# Side-chain changes in a minibinder against a probable molybdenum cofactor guanylyltransferase

The target is a probable molybdenum cofactor guanylyltransferase from a Marinimicrobia bacterium.

Target sequence: MISASAFILIGGKSDRFGSQKWQSIIAGKSVFDHIWDACSGFEHRFVIGKKKPHKLVKPFIFDELEIQAPINGLYTALKHSKTDWILLLSCDLPLIDADVFQTLWDTRTKEADAVIPVAYDRNQGTSALYHKRILPHLESTFQHADHSLYSLTEKLNSIKVEFRDDKRFWNMNTKKDFVEISNFIANKV

Starting minibinder: SNLAGLSPAERKRVRLRRIMRRIRRLLRRWDRLEARGGAEARRQQERVIERAYRLLMRYFRIAAQ

Predicted starting complex, target first:
Amino acid sequence: MISASAFILIGGKSDRFGSQKWQSIIAGKSVFDHIWDACSGFEHRFVIGKKKPHKLVKPFIFDELEIQAPINGLYTALKHSKTDWILLLSCDLPLIDADVFQTLWDTRTKEADAVIPVAYDRNQGTSALYHKRILPHLESTFQHADHSLYSLTEKLNSIKVEFRDDKRFWNMNTKKDFVEISNFIANKV
Amino acid sequence: SNLAGLSPAERKRVRLRRIMRRIRRLLRRWDRLEARGGAEARRQQERVIERAYRLLMRYFRIAAQ
């Protein structure tokens, strides 16, 4: 059990995929369901989005900010959270698992503001842990300019956790990604 | 092909493997087109992925039977 709250972001980059990619089915189960179940070890789990899906029965929080960026989802999560630590998780990592989250959780220190995976030579800011104390930094960011999640995490006391080219961080952004990931899963074992 | 001697379960497995081989060939073709580059290659890549996507949907339908 992880004494933190997981916040799963939906409704992001759908244009290149032609539909909501988190609803795509891989091996009999939606991408969303794979990700939701991977978070089952967290004390609380929530979905964040601009519009509540018609059939969603999971706890849902509206992201009421106008800008479509992951940093808005982070702000919404921190304002809502009753736990000191949160996981911010996008719905484009169909291979992500609970062992990743346990590794991030075990790596945190009392002083850390965030625990950020590094995979495929990139900070994985939408599969990362954040401490609620960063909220003033976020409010300052909104006052001075649009900032990427990357820029924010470079200003924080962040712990980086190296995963290299770990397929658990394989982003599903295109139909090609979907076909490749599905083929990978079908050929496992 | 020796499908006549196979059980329904064995025939299903053969069909699924054949579909996956086709998908892998299409993915390799996509990669060759990426190395080539250009607007025509990108148009061919779109067609290749759409075909692979349709085969994957067929794969899942058969697997669920």

All structures and binding effects described here are computational predictions, not experimental measurements.

## Step 1: E50D/A52P

Introduced into the binder, E50D/A52P lowers the predicted affinity. In the starting design, which is the initial template, E50 on helix 2 forms a salt bridge with target K175, and A52 grazes target V179. The variant cannot be placed reliably on the target. Aspartate keeps the charge with less reach, and proline tends to disrupt helices, so either could be responsible.

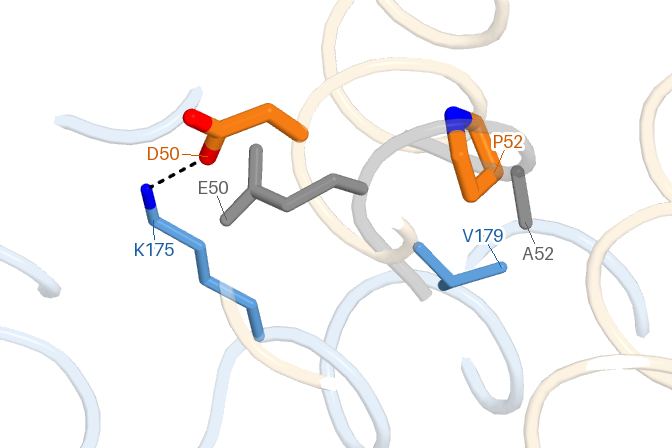
E50D/A52P beside target K175 and V179, with old side chains in gray, new ones in orange and target residues in blue. The close-ups each come from a single predicted structure, whose polar contacts are dashed; the text goes by what most predictions agree on, which may be fewer bonds.

## Step 2: E50Q

With E50Q, the binder is expected to bind much less tightly. Its position on the target becomes uncertain. Glutamine has nearly the shape of glutamate but no charge, which suggests that the salt bridge to target K175 matters.

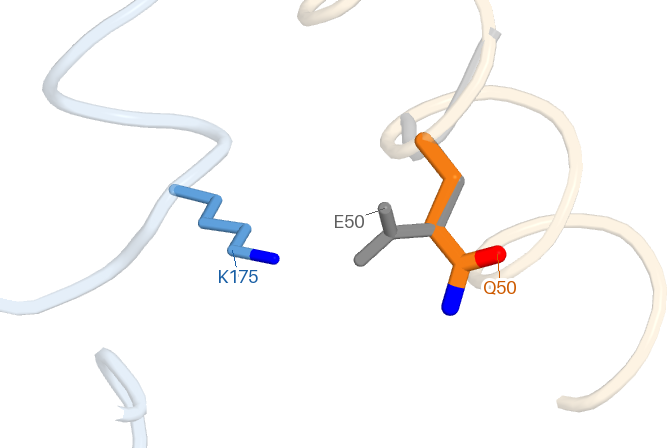
E50Q, overlaid on the template's pose, beside target K175.

## Step 3: Y59K

Y59K probably leaves the binder holding the target less tightly. Y59, on helix 2, rests against target A186, whereas the lysine variant has no well-defined pose. A flexible, charged side chain may cover the alanine's methyl group less well than an aromatic ring.

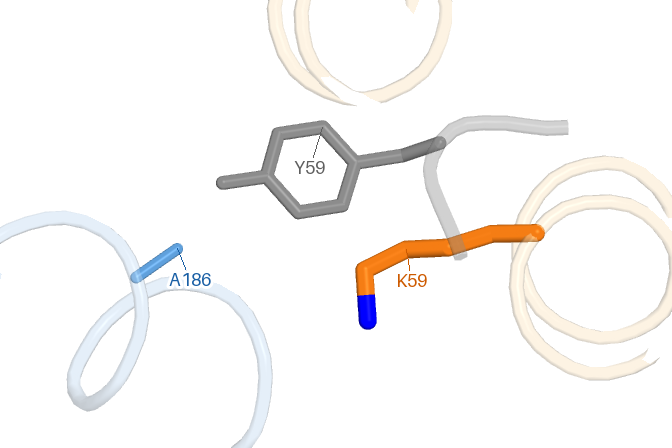
Y59K beside target A186.

## Step 4: D31Y/Y53L

Predicted affinity after D31Y/Y53L stands far below that of the template. D31, on helix 1, only brushes target K176, but Y53, on helix 2, lies against target K175, F178 and V179. No dependable complex emerges. Leucine may be too small to span that surface, although the loss of a negative charge near K176 could also contribute.

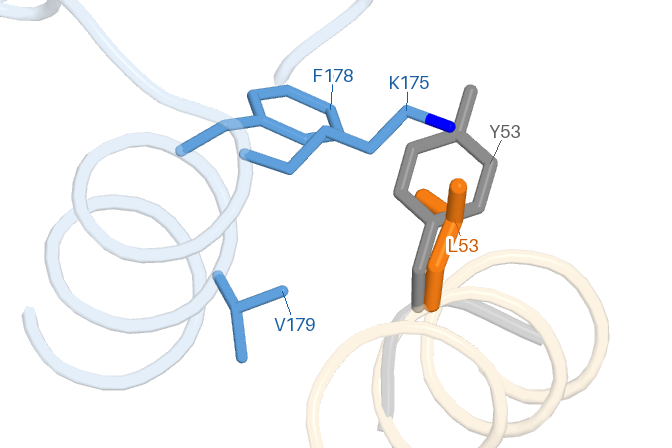
Y53L, overlaid on the template's pose, with target K175, F178 and V179.

## Step 5: Q44L/M57I

Relative to the template, Q44L/M57I makes a poorer binder in the prediction. Both positions are on helix 2, where Q44 has no lasting contact with the target and M57 leans on target F178. The variant's placement is uncertain, and the effects of the two changes cannot be separated here.

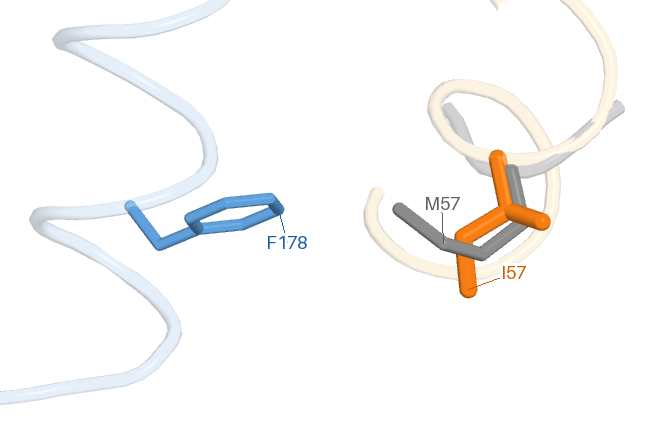
M57I beside target F178.

## Step 6: Y53F

For Y53F, the computed verdict is impaired binding. Phenylalanine keeps the ring that meets target K175, F178 and V179, yet the pose is no longer well defined. The hydroxyl therefore appears to matter, though the template's contacts include no hydrogen bond to explain why.

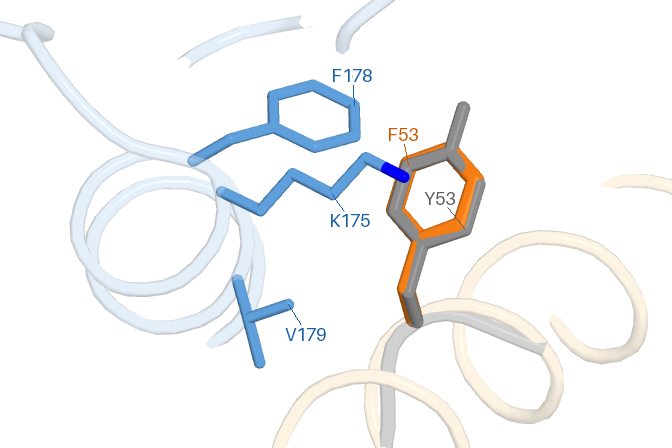
Y53F, overlaid on the template's pose, with target K175, F178 and V179.

## Step 7: I49A/M57F

Once in the binder, I49A/M57F severely compromises the modelled affinity. On helix 2, I49 lies against target K175 and K176, and M57 against target F178; the variant has no reliable pose. Alanine may leave the lysines' hydrocarbon stems uncovered, or phenylalanine may crowd F178.

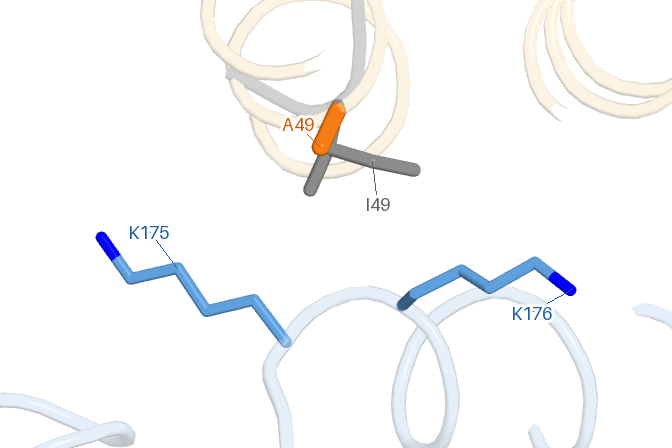
I49A, overlaid on the template's pose, with target K175 and K176.

## Step 8: L56I/F60H

With L56I/F60H, the binder is expected to bind much more tightly. Both changes are on helix 2. I56 keeps the leucine's contacts with target F178, V179 and S182. Whereas F60 lay only against target I26, H60 meets I25, I26 and F178 and forms a hydrogen bond with S182. On helix 1, binder R24 also gains a hydrogen bond to target N183.

Histidine offers a flat ring with polar nitrogens, which plausibly suits a site where nonpolar side chains border a serine. Neither change is tested alone, however, so the gain belongs to the pair. This variant becomes the template.

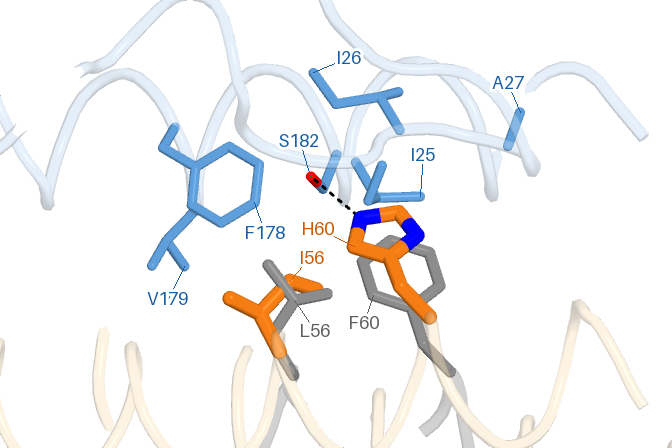
L56I/F60H among target I25, I26, A27, F178, V179 and S182.

## Step 9: R24W/A52N

R24W/A52N is likely to weaken binding greatly. In the new template, R24 forms hydrogen bonds with target N183 and N187, and A52 sits against target V179. The variant finds no convincing pose. Tryptophan lacks arginine's set of hydrogen-bond donors, and asparagine brings a polar group to a nonpolar contact; either may be costly.

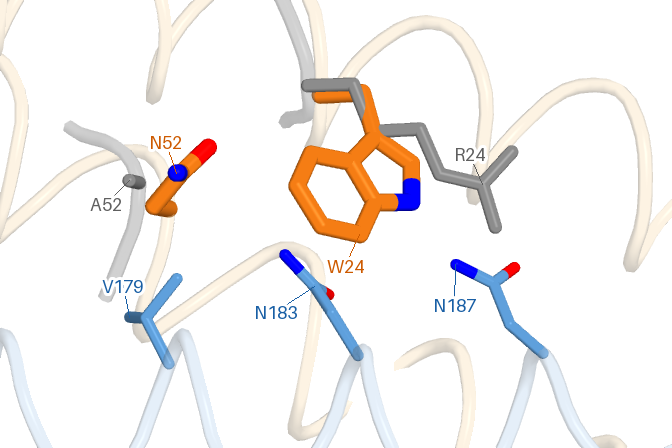
R24W/A52N with target V179, N183 and N187.

## Step 10: R24L

After R24L, predicted affinity falls far below that of the template. Leucine cannot make arginine's hydrogen bonds to target N183 and N187, and it only skims N183. Binder Y59 gains contact with target A186, evidently without compensating. The asparagines seem to require a polar partner.

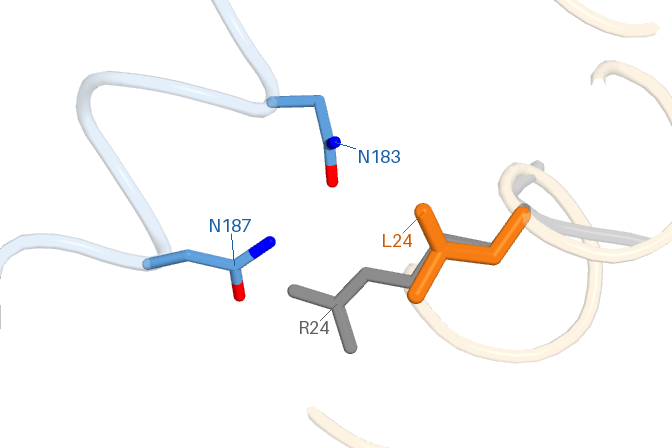
R24L beside target N183 and N187.

## Step 11: M57I

Compared with the template, M57I yields a better predicted binder. Methionine packs against target F178, while isoleucine makes only glancing contact, so the contacts do not explain the gain. The same change accompanied a loss in step 5, but there it came with Q44L and preceded L56I/F60H, and either difference could matter. M57I is carried forward.

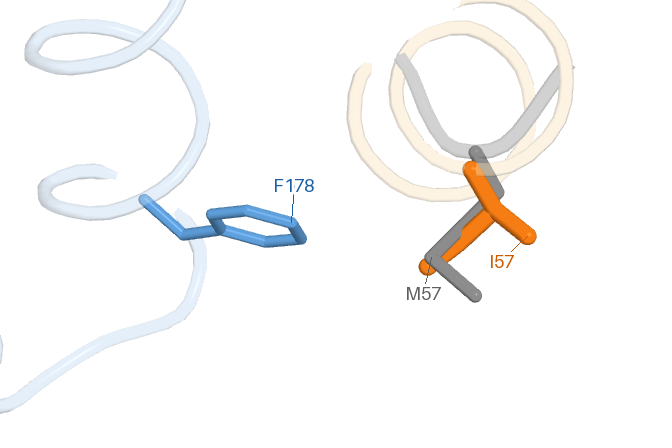
M57I next to target F178.

## Step 12: R24K

The R24K variant is judged, computationally, to be a severely impaired binder. Lysine still lies against target N183 and keeps the hydrogen bond to N187, but loses the one to N183. Positive charge alone appears insufficient: arginine's broad guanidinium group can engage both asparagines, which lysine's single amino group does not do here.

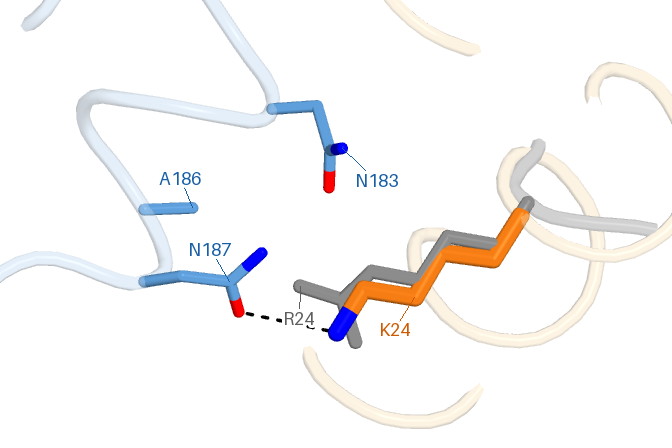
R24K with target N183, A186 and N187.

## Step 13: L27M/Y53L

Introducing L27M/Y53L sharply reduces the computed affinity. L27, on helix 1, packs against target V179 and E180, and Y53 now meets target F17, K175 and F178. The variant cannot be positioned with confidence. A second large loss involving Y53L fits a need for tyrosine, although the more flexible methionine at position 27 may share responsibility.

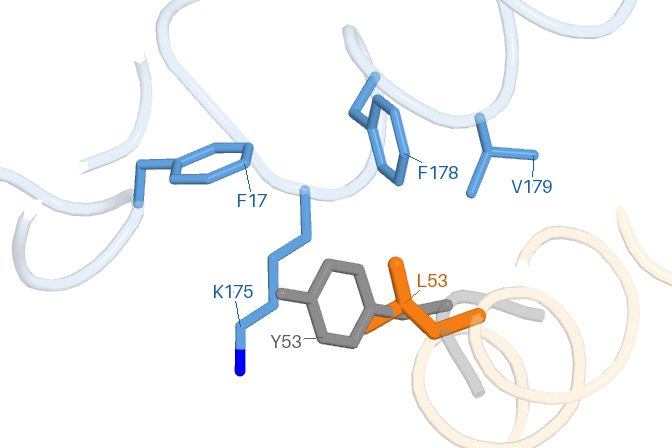
Y53L with target F17, K175, F178 and V179.

## Step 14: I23V

With I23V, tighter binding is expected. Both isoleucine and valine at this helix 1 position make only marginal contact with target V179. Elsewhere, binder M20 gains contact with target A186, while R24 loses its packing against target N183 but keeps its hydrogen bonds. The smaller side chain may let the helix settle differently, though the contacts offer no clear cause. I23V joins the template.

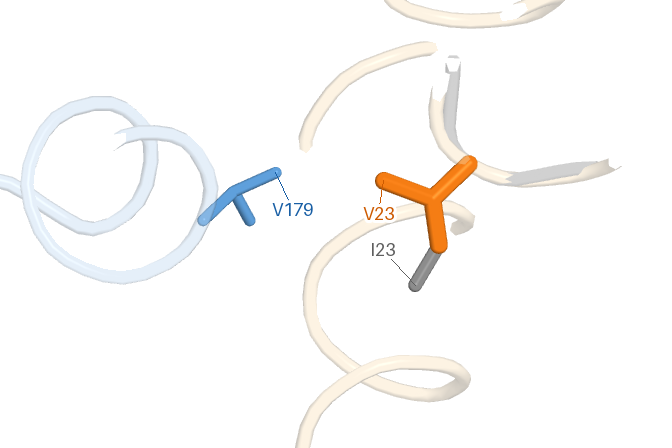
I23V beside target V179.

## Step 15: H60I

H60I probably leaves the binder much more weakly bound. In the template, H60 nestles against target I25, I26 and F178, and forms hydrogen bonds with S182 and the backbone of A27. The isoleucine variant has no dependable pose. Isoleucine, like the original phenylalanine, cannot make these bonds, which suggests that the site rewards polar atoms as well as packing.

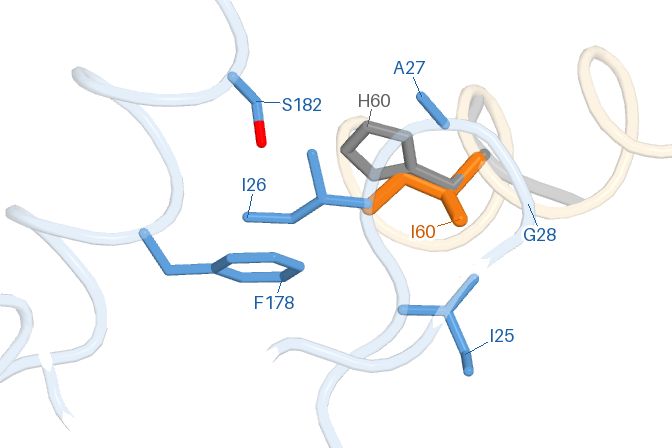
H60I, overlaid on the template's pose, among target I25, I26, A27, G28, F178 and S182.

## Step 16: L27N/A52L

Modelled affinity after L27N/A52L lies far below that of the template. L27 and A52 both contact target V179, from different helices, and L27 also meets E180. The variant's placement is unresolved. Asparagine may cover the valine poorly, or leucine may be too bulky for the space that alanine occupies.

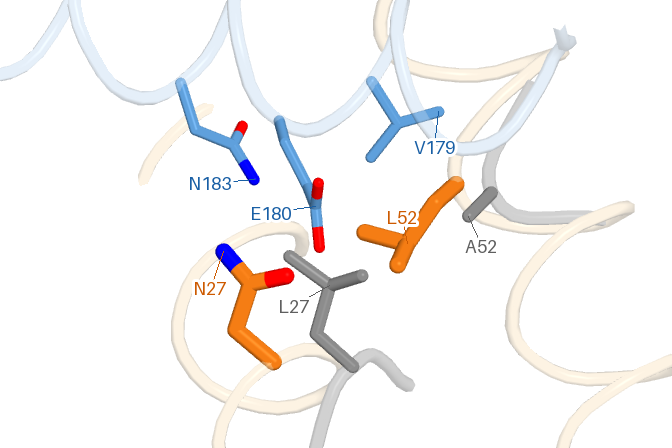
L27N/A52L with target V179, E180 and N183.

## The resulting design

The best design is the template from step 14, which carries I23V/L56I/M57I/F60H. It is predicted to bind far more tightly than the starting design, with a confidently modelled interface.

Final sequence: SNLAGLSPAERKRVRLRRIMRRVRRLLRRWDRLEARGGAEARRQQERVIERAYRLIIRYHRIAAQ

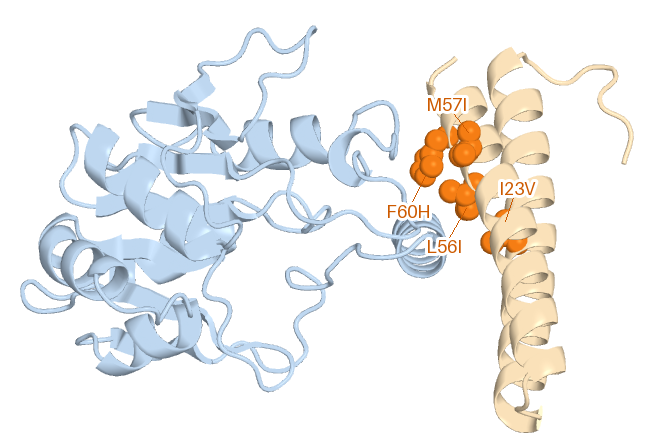
The whole final complex, with the target in pale blue, the binder in pale orange and the side chains that differ from the start as orange spheres.

## What the target wants from a binder

The predictions favor a binder that covers the target's helical surface from K175 to N187 and reaches the neighboring loops, combining nonpolar packing with specific polar contacts. Single changes support three polar positions most clearly: glutamate at binder position 50 for target K175, arginine at 24 for N183 and N187, and histidine at 60 for S182 and the A27 backbone. Tyrosine is preferred at 53, against target F17, K175 and F178, and it outperforms lysine at 59 in the starting design.

Around target F178 and V179, the favored design uses binder L27, A52 and I56, while W30 and I49 cover target K176 and M20 lies against N183 and A186. These preferences are less certain, because the positions change only in pairs or not at all. At the margins, valine at 23 and isoleucine at 57 are favored despite making little contact.

The predictions argue against neutralizing E50, giving up the hydrogen bonds of R24 or H60, and replacing Y53. Proline or larger residues at 52, alanine at 49, and methionine or asparagine at 27 also warrant caution, although each appears only alongside another change. Chemical similarity is no safeguard, since E50Q, Y53F and R24K all lower the predicted affinity.